# Editing a minibinder against a Bacteroidota phosphatase-domain protein

The starting design is a helical minibinder of 79 residues, resting its second and fourth helices against a phosphotyrosine protein phosphatase I domain-containing protein from Bacteroidota. All structures and binding effects here are computed, not measured, and could be mistaken.

Target: MSALKIIFLCSGDQLCRGLIAQNILRAIDEKLEVYTSGIPPLCALSGERTDAMKKLGYEIDADGLKPFDEYLDVEFDYLITLSHGVRDQLKKYPCNYKMKLHMEFTDFCVGETTEPDALELFRKIRDEIENELGYFYYHILNSA

Starting binder: SAVREVIERMFDLPEIVTDILADVLSDVLEDSGAEDKAEEILDEHKDQIESFKELGNNLSQHQQTDLYAAFYEFAKELN

Backbone model:
């Protein structure tokens, strides 16, 4: 029996929320196969953003961070879109999933001149994602 | 979309509920290829769908997740 396959889809320039979500969901259940990708792809953000995420303590699998065009033949159990624009653009892709959901979280890059409060914004966004993925895991994914 | 127009013709739902229902059914119908089945499933589950009238337009993310799950359960019957 293969593990459940879950993908988070972001805007290609806003993969941070998806990568955070991926880390959180894998911490809840390490048996899940969790992926993150973006549409439209912005060159599969692998360089500087990957380094920034690692400095924040998140595990980044560089070999697993691929453009969404490489996932079109994968059969996902769940596909979770993280922005409204991505949800609309998804209809243009011939991808495969058993269930699609939409979740919207505060954006990391919604910054103001109050950059010293970035850590608090990060913690707030992480708390949002933890709350919703905990609900998803225990009430949707684990109840099936 | 044709699915959204069917939903709006059959129900008077809050916009966000209609949006989620249309999102799910448009998705599933592309796989099944039959719009007539959408009207049949919507009518079959009419009472439950109409109960969502009371949710209004300000749904929590938990409520939206619940709606996606409920509407995909309807879609399983299209197979």
């Amino acid at each position: 029996m293969s593990a459940l396959k879950i993908i988070f889809l972001c805007s290609g320039d806003q993969l941070c929320r998806g990568l955070i979500a991926q880390n959180i969901l894998r911490a809840i259940d390490e048996k899940l196969e969790v992926y993150t990708s973006g549409i439209p792809p912005l060159c599969a953000l692998s360089g500087e953003r990957t380094d920034a995420m690692k400095k924040l303590g998140y595990e980044i699998d560089a070999d697993g961070l691929k453009p969404f065009d490489e996932y079109l033949d994968v059969e996902f159990d769940y596909l979770i879109t993280l922005s409204h624009g991505v949800r609309d653009q998804l209809k243009k892709y011939p991808c495969n999933y058993k269930m699609k959901l939409h979740m919207e979280f505060t954006d990391f890059c919604v910054g103001e001149t109050t950059e010293p409060d970035a850590l608090e914004l990060f913690r707030k966004i992480r708390d949002e994602i933890e709350n919703e993925l905990g609900y998803f895991y225990y009430h949707i994914l684990n109840s099936a | 979309s044709a699915v959204r127009e069917v939903i709006e013709r059959m129900f008077d739902l809050p916009e966000i509920v209609t949006d989620i229902l249309a999102d799910v059914l448009s998705d599933v119908l592309e796989d099944s290829g039959a719009e007539d089945k959408a009207e049949e499933i919507l009518d079959e589950h009419k009472d439950q769908i109409e109960s969502f009238k009371e949710l209004g337009n300000n749904l929590s993310q938990h409520q939206q997740t619940d709606l996606y799950a409920a509407f995909y359960e309807f879609a399983k019957e299209l197979n």

On the binder's helix 2, Asp19, Asp23 and Asp27 face the target's positively charged Arg87 and Lys100. Helix 4 lies along the target strand from Met99 to Met103 and reaches the target's Glu132, Tyr135 and Ile140. Each step edits the binder and is compared with the working design, the best so far.

## Step 1: glutamate in place of Phe11, glycine in place of Lys53

Neither Phe11, in a loop, nor Lys53, on helix 3, keeps contact with the target. The pair is predicted to improve binding. The new residues also stay off the interface, so contacts do not explain the gain. Both edits enter the working design.

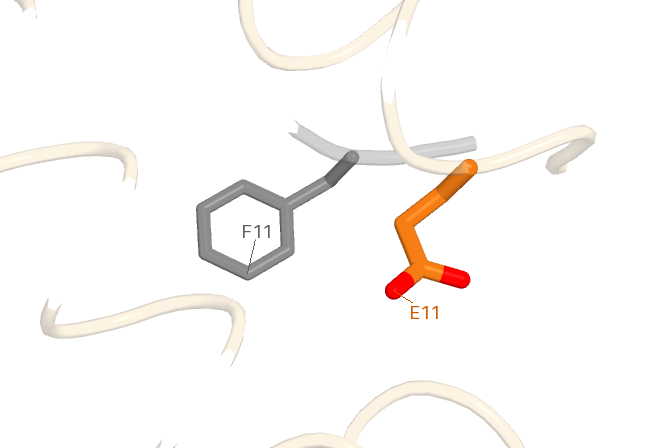
Glutamate in place of Phe11, with no target residue near enough to draw; close-ups show old side chains gray, new ones orange and target residues blue. In every panel, a dashed line is a polar contact in that particular model; the text follows the consensus of the predictions, so the two can differ.

## Step 2: glutamate in place of Asp27, phenylalanine in place of Tyr68

Asp27 hydrogen-bonds to the target's Tyr97 and touches its Lys100. Tyr68 hydrogen-bonds to the target's Arg87 and rests against Leu101 and His102. The binding outlook is likely very negative.

Glu27 keeps the Tyr97 bond and forms a salt bridge with Lys100, while Phe68 lacks the hydroxyl that reached Arg87. The longer acid or the loss of a polar group at 68 could be responsible. Neither edit stays.

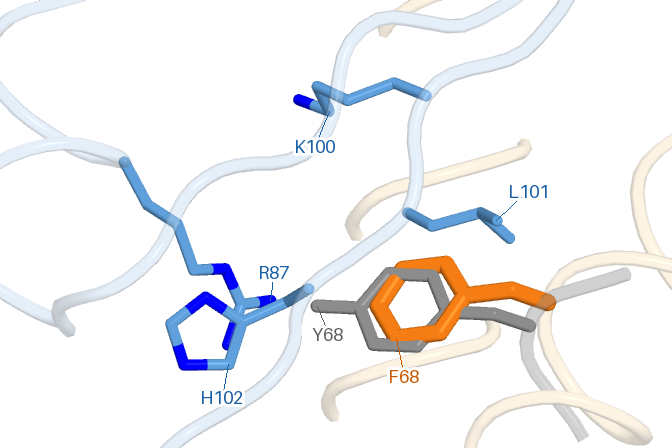
Phenylalanine in place of Tyr68, with target Arg87, Lys100, Leu101 and His102.

## Step 3: glutamate in place of Asp27, glycine in place of Ala69

Asp27 meets the target's Tyr97 and Lys100, while Ala69 on helix 4 only grazes its Met99 and Ile140. The modelled interface after these edits is plausibly far less stable.

The binder finds no reliable placement. Glycine may loosen the helix, though Glu27, shared with step 2, is also suspect. Both are dropped.

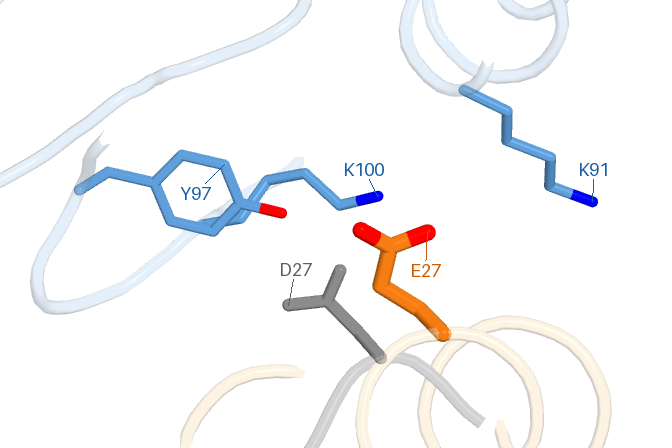
Glutamate in place of Asp27, with target Lys91, Tyr97 and Lys100.

## Step 4: valine in place of Asp66, glutamine in place of Tyr68

Asp66 hydrogen-bonds to the target's Tyr135, and Tyr68 to its Arg87. This variant is predicted to perform worse than the working design.

Val66 touches Tyr135 but cannot hydrogen-bond to it, a possible cost. Gln68 trades Arg87 for a bond to the target's His102 backbone, which the binder's Gln61 lets go. The working design stands.

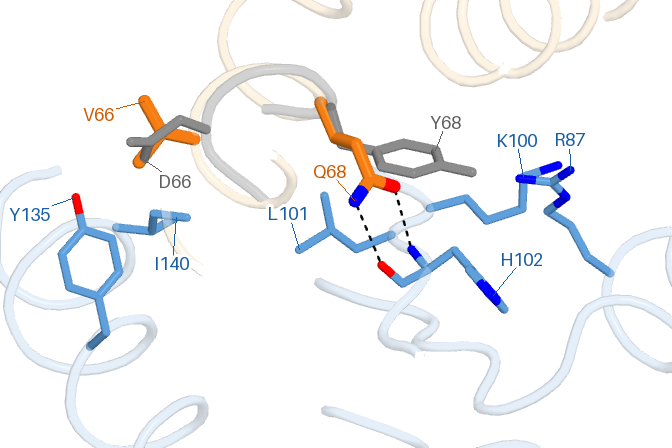
Glutamine in place of Tyr68 and valine in place of Asp66, with target Arg87, Leu101, His102 and Tyr135.

## Step 5: asparagine in place of Thr65, isoleucine in place of Ala69

Thr65 sits against the target's Ile140, which Ala69 just brushes. Together, the edits are expected to weaken binding.

Asn65 bonds to the target's His102 backbone, and Ile69 fits against Leu101 and Ile140. However, the binder's Asp19 and Asp23 lose their salt bridges to Arg87, perhaps because the larger side chains shift the binder. Neither edit is kept.

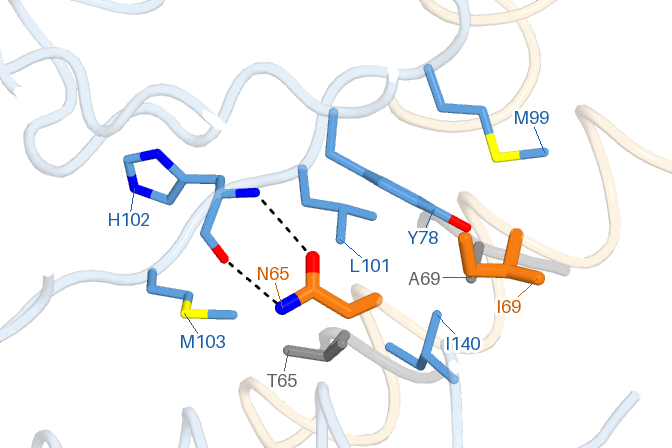
Asparagine in place of Thr65 and isoleucine in place of Ala69, with target Met99, Leu101, His102 and Ile140.

## Step 6: valine in place of Ala69, methionine in place of Lys76

Ala69 hardly reaches the target's Met99 and Ile140, and Lys76 on helix 4 hydrogen-bonds to its Lys98 backbone. Here the binding outlook is likely positive.

Val69 settles against Ile140, while Met76 holds no lasting contact. A modestly larger nonpolar group probably suits this greasy patch, although the edits are not tested apart. Both are carried forward.

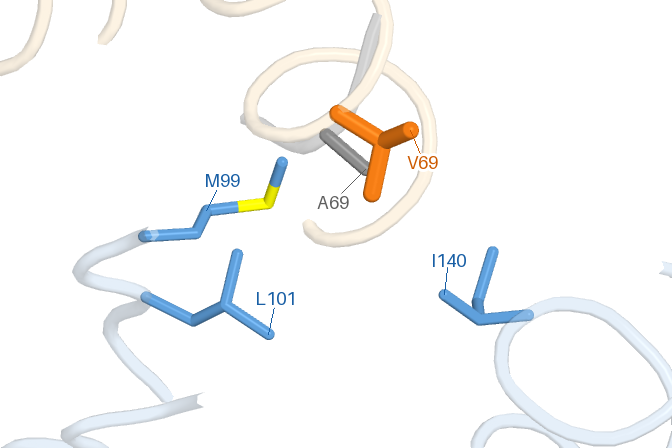
Valine in place of Ala69, with target Met99, Leu101 and Ile140.

## Step 7: valine in place of Ile7, phenylalanine in place of Met10

Ile7 and Met10 lie on helix 1, off the interface. The modelled interface is plausibly as stable as before. Neither replacement engages the target, which fits the lack of change, and neither is adopted.

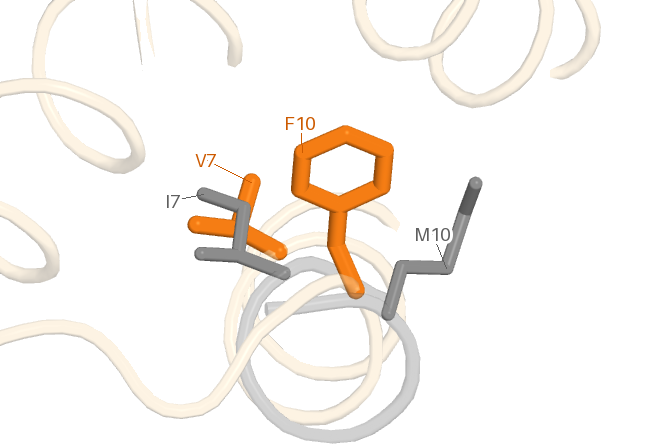
Valine in place of Ile7 and phenylalanine in place of Met10, with no target residue near enough to draw.

## Step 8: lysine in place of His62, arginine in place of Tyr68

His62 hydrogen-bonds to the target's Glu132 and Asn131 backbone and leans on Tyr135. Tyr68 touches the target's Arg87, Leu101 and His102. The variant is predicted to perform far worse than the working design.

Both new residues lose hold of the target, and Asp19 loses its salt bridge. Lysine probably cannot copy histidine's compact fit, and Arg68 may be repelled by Arg87. Both are discarded.

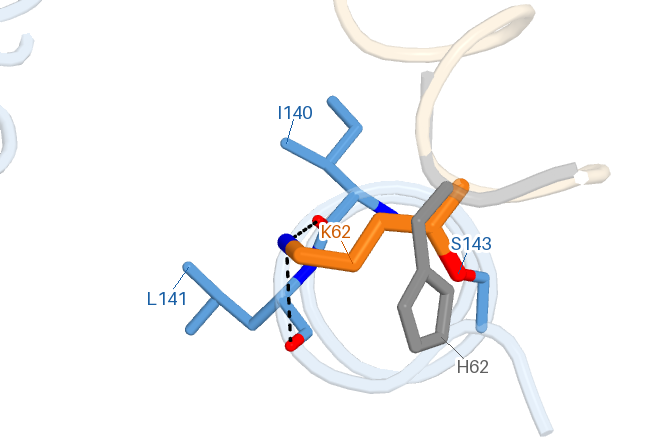
Lysine in place of His62, with the old binder laid onto the new pose, and target Ile140, Leu141 and Ser143.

## Step 9: asparagine in place of Asp23, arginine in place of Tyr72

Asp23 forms salt bridges with the target's Arg87 and Lys100. Tyr72 covers the target's Met99 and Lys100 and bonds to the latter's backbone. These edits are predicted to weaken binding sharply.

No dependable pose emerges. Removing a negative charge and adding a positive one beside a basic surface is a likely cause. The working design is unchanged.

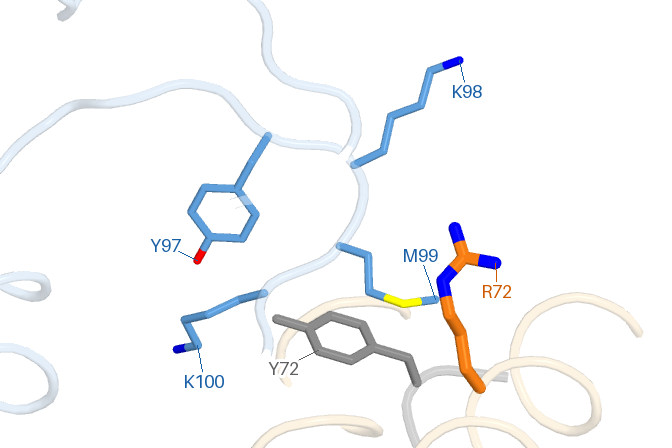
Arginine in place of Tyr72, with target Tyr97, Lys98, Met99 and Lys100.

## Step 10: proline in place of Asp27, arginine in place of Gln61

Asp27 holds the target's Tyr97, and Gln61 hydrogen-bonds to the backbone of its His102 and Glu104. The outlook for binding is likely strongly negative.

Arg61 gains a salt bridge with the target's Glu128, but Pro27 loses contact and the binder's His62 loses a bond to Glu132. Proline may distort helix 2, and arginine may displace its neighbor. Neither stays.

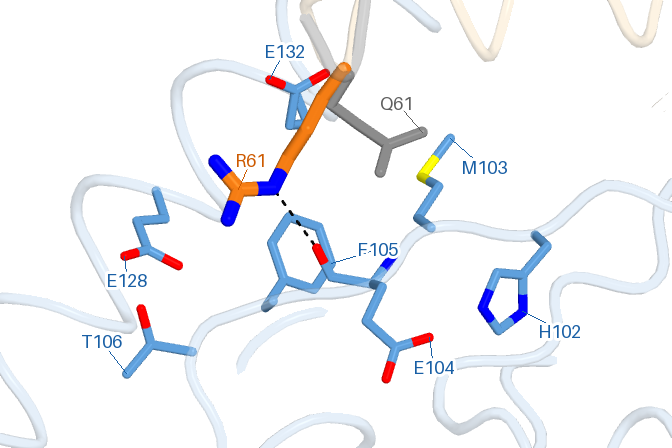
Arginine in place of Gln61, with target Glu104, Phe105, Glu128 and Glu132.

## Step 11: phenylalanine in place of Asp27, glutamine in place of Tyr68

Asp27 bonds to the target's Tyr97, and Tyr68 to its Arg87. The computed interface is plausibly about as stable as before.

Phe27 lies against the target's Leu90, Lys91 and Lys100, and Gln68 bonds to the His102 backbone. These contacts may offset the lost hydrogen bonds. The pair is not adopted.

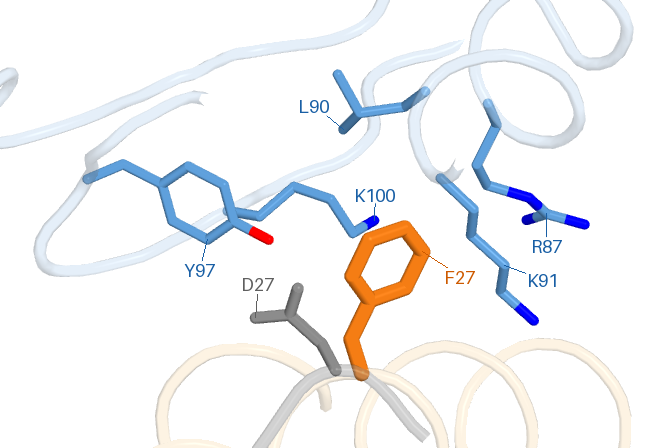
Phenylalanine in place of Asp27, with target Leu90, Lys91, Tyr97 and Lys100.

## Step 12: phenylalanine in place of Met10, glutamine in place of Tyr68

Met10 is off the interface, while Tyr68 touches the target's Arg87, Leu101 and His102. This variant is predicted to perform better than the working design.

Gln68 bonds to the His102 backbone as Gln61 releases it. The binder's Val69 now also reaches Met99 and Leu101, and Asp27 forms a salt bridge with Lys100. The slimmer glutamine may let helix 4 seat more closely, though Phe10, still without target contact, could help indirectly. Both edits join the working design.

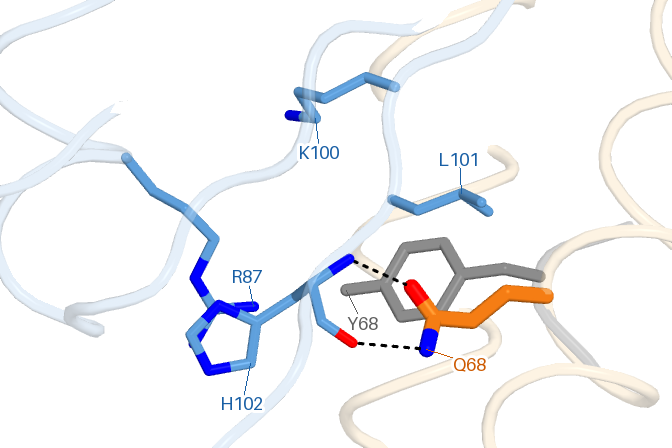
Glutamine in place of Tyr68, with target Arg87, Lys100, Leu101 and His102.

## Step 13: glutamate in place of Asp23, aspartate in place of Gln68

Asp23 pairs with the target's Arg87 and Lys100, while Gln68 lies against its Leu101 and His102. The edits are expected to weaken binding greatly.

Glu23 keeps the Lys100 salt bridge, but both it and Asp19 lose theirs to Arg87. Asp68 retains the backbone bond yet covers less of His102. Side-chain length seems to matter even when charge is preserved, as at 23. Both are dropped.

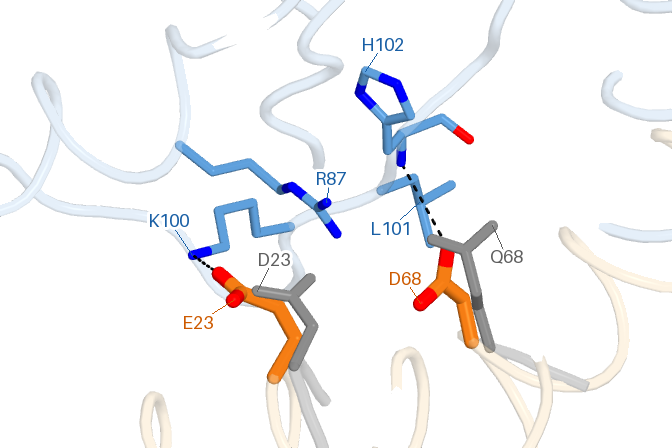
Glutamate in place of Asp23 and aspartate in place of Gln68, with target Arg87, Lys100, Leu101 and His102.

## Step 14: serine in place of Thr65, arginine in place of Gln68

Thr65 touches the target's Ile140, and Gln68 bonds to its His102 backbone. The binding outlook is likely very negative.

Ser65, lacking threonine's methyl group, only skims the target. Arg68 puts positive charge near the target's Arg87, which loses its salt bridges with Asp19 and Asp23. Repulsion would fit step 8 too. Neither edit is kept.

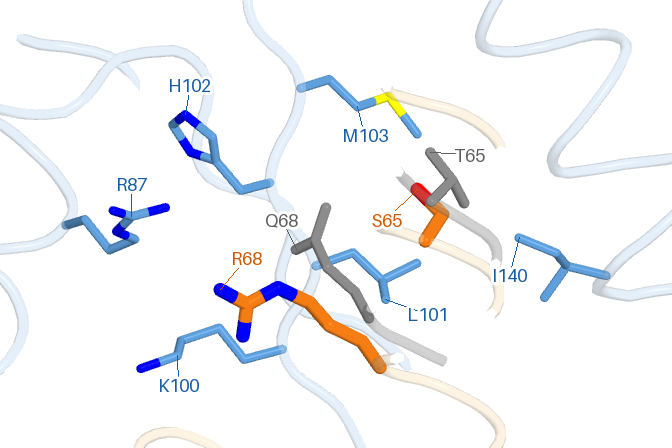
Arginine in place of Gln68 and serine in place of Thr65, with target Arg87, Leu101, His102 and Ile140.

## Step 15: tyrosine in place of Gln61, glutamine in place of Met76

Gln61 bonds to the target's Glu104 backbone, and Met76 grazes its Lys98 and Met99. The modelled interface is plausibly less stable.

Gln76 bonds to the Lys98 backbone. Tyr61 spreads over the target's Glu104, Phe105, Glu128 and Glu132 without the backbone bond, and Asp19 loses its salt bridge. As with arginine, bulk at 61 may unsettle the fit. The working design stands.

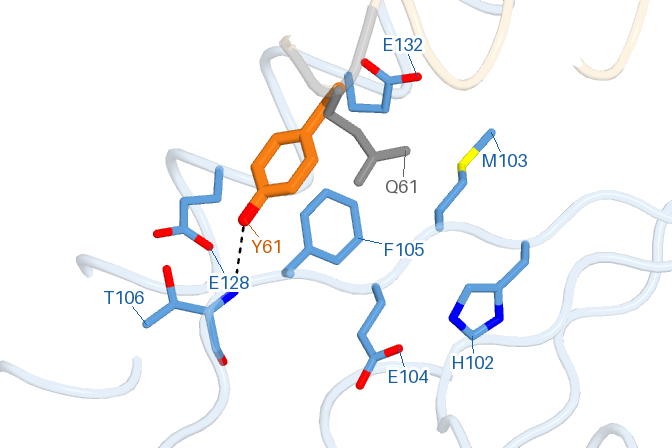
Tyrosine in place of Gln61, with target Glu104, Phe105, Glu128 and Glu132.

## Step 16: methionine in place of Asp27, tyrosine in place of Asp66

Asp27 engages the target's Tyr97 and Lys100, and Asp66 bonds to its Tyr135. The variant is predicted to perform far worse than the working design.

Met27 merely rests on Lys100, Tyr66 scarcely reaches Tyr135, and Asp19 and Asp23 lose salt bridges. Polar contacts are probably being surrendered for too little packing. Both edits are discarded.

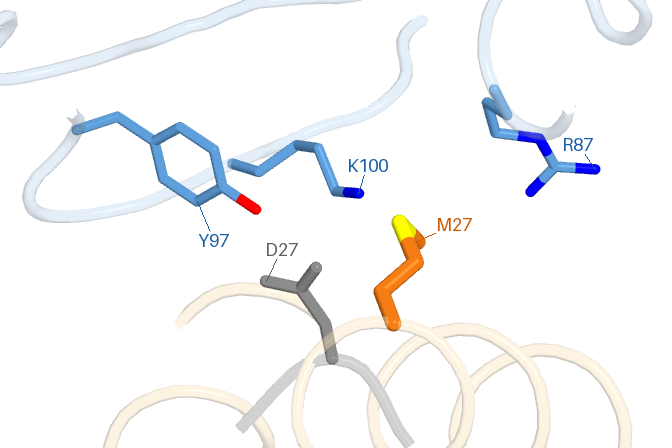
Methionine in place of Asp27, with target Arg87, Tyr97 and Lys100.

## Step 17: phenylalanine in place of Asp66, lysine in place of Glu73

Asp66 bonds to the target's Tyr135, while Glu73 on helix 4 brushes its Met99. The pair is predicted to weaken binding.

Phe66 makes only glancing contact, Lys73 makes none that lasts, and helix 2 loses salt bridges. Every replacement at 66 forfeits the Tyr135 hydrogen bond, which suggests that it matters. Neither edit stays.

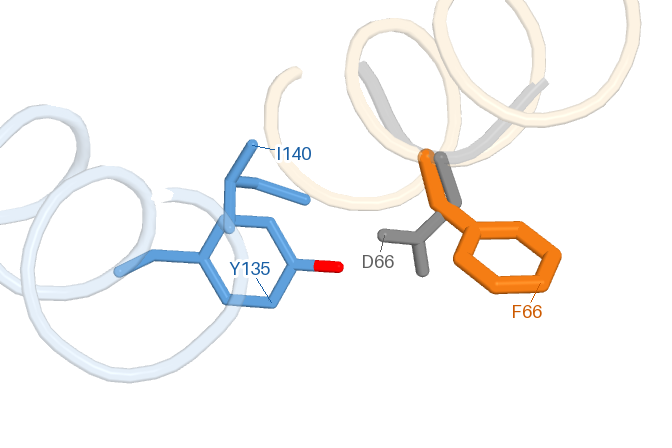
Phenylalanine in place of Asp66, with target Tyr135 and Ile140.

## Step 18: aspartate in place of Ser1, alanine in place of Gly53

Ser1, at the chain's start, and Gly53, on helix 3, both sit off the interface. The binding outlook is likely sharply negative.

The replacements stay off it too, yet Asp19 and Asp23 loosen from the target's Arg87. Local contacts do not explain why. Both edits are dropped.

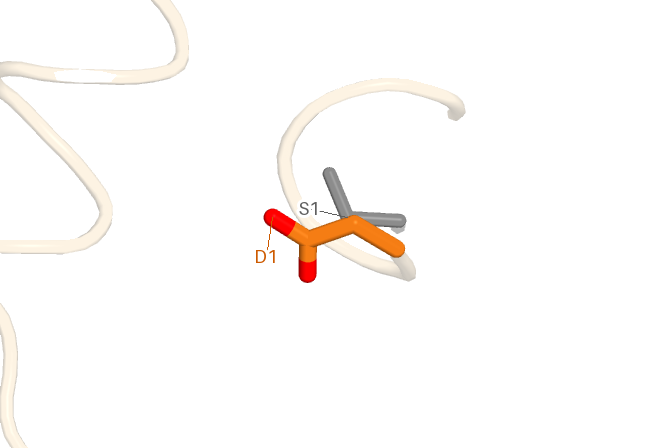
Aspartate in place of Ser1, with no target residue near enough to draw.

## The final design

The best design comes from step 12 and carries Phe10, Glu11, Gly53, Gln68, Val69 and Met76. It is predicted to bind far better than the start, with a confidently modelled interface.

Final binder: SAVREVIERFEDLPEIVTDILADVLSDVLEDSGAEDKAEEILDEHKDQIESFGELGNNLSQHQQTDLQVAFYEFAMELN

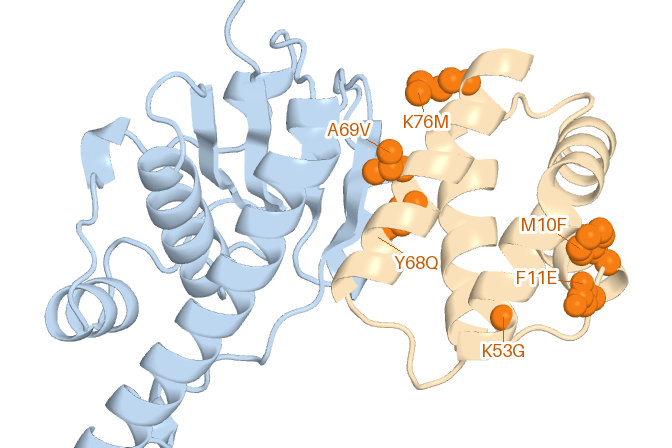
The final complex, with the target pale blue, the binder pale orange and side chains that differ from the start as orange spheres.

## What this target wants

Because the edits come in pairs, single-position preferences are inferences. On binder helix 2, the predictions favor aspartates at 19, 23 and 27, facing the target's Arg87, Lys100 and Tyr97. Phenylalanine at 27 may be tolerated.

On helix 4, they favor Gln61 and a neutral, polar Gln68 for bonding to the target's backbone, His62 against its Glu132, and Asp66 against its Tyr135. Compact Thr65 and Val69 suit the target's nonpolar patch around Ile140, and Tyr72 covers its Met99 and Lys100. Away from the interface, Glu11 and Gly53 seem worth keeping, for reasons the contacts do not reveal.

The predictions disfavor lengthening Asp23 or Asp27 to glutamate, charge at 68, arginine at 72, bulk at 61, losing the hydrogen bond at 66, and proline or glycine within the binding helices. New contacts do not appear to pay when they cost the salt bridges to the target's Arg87.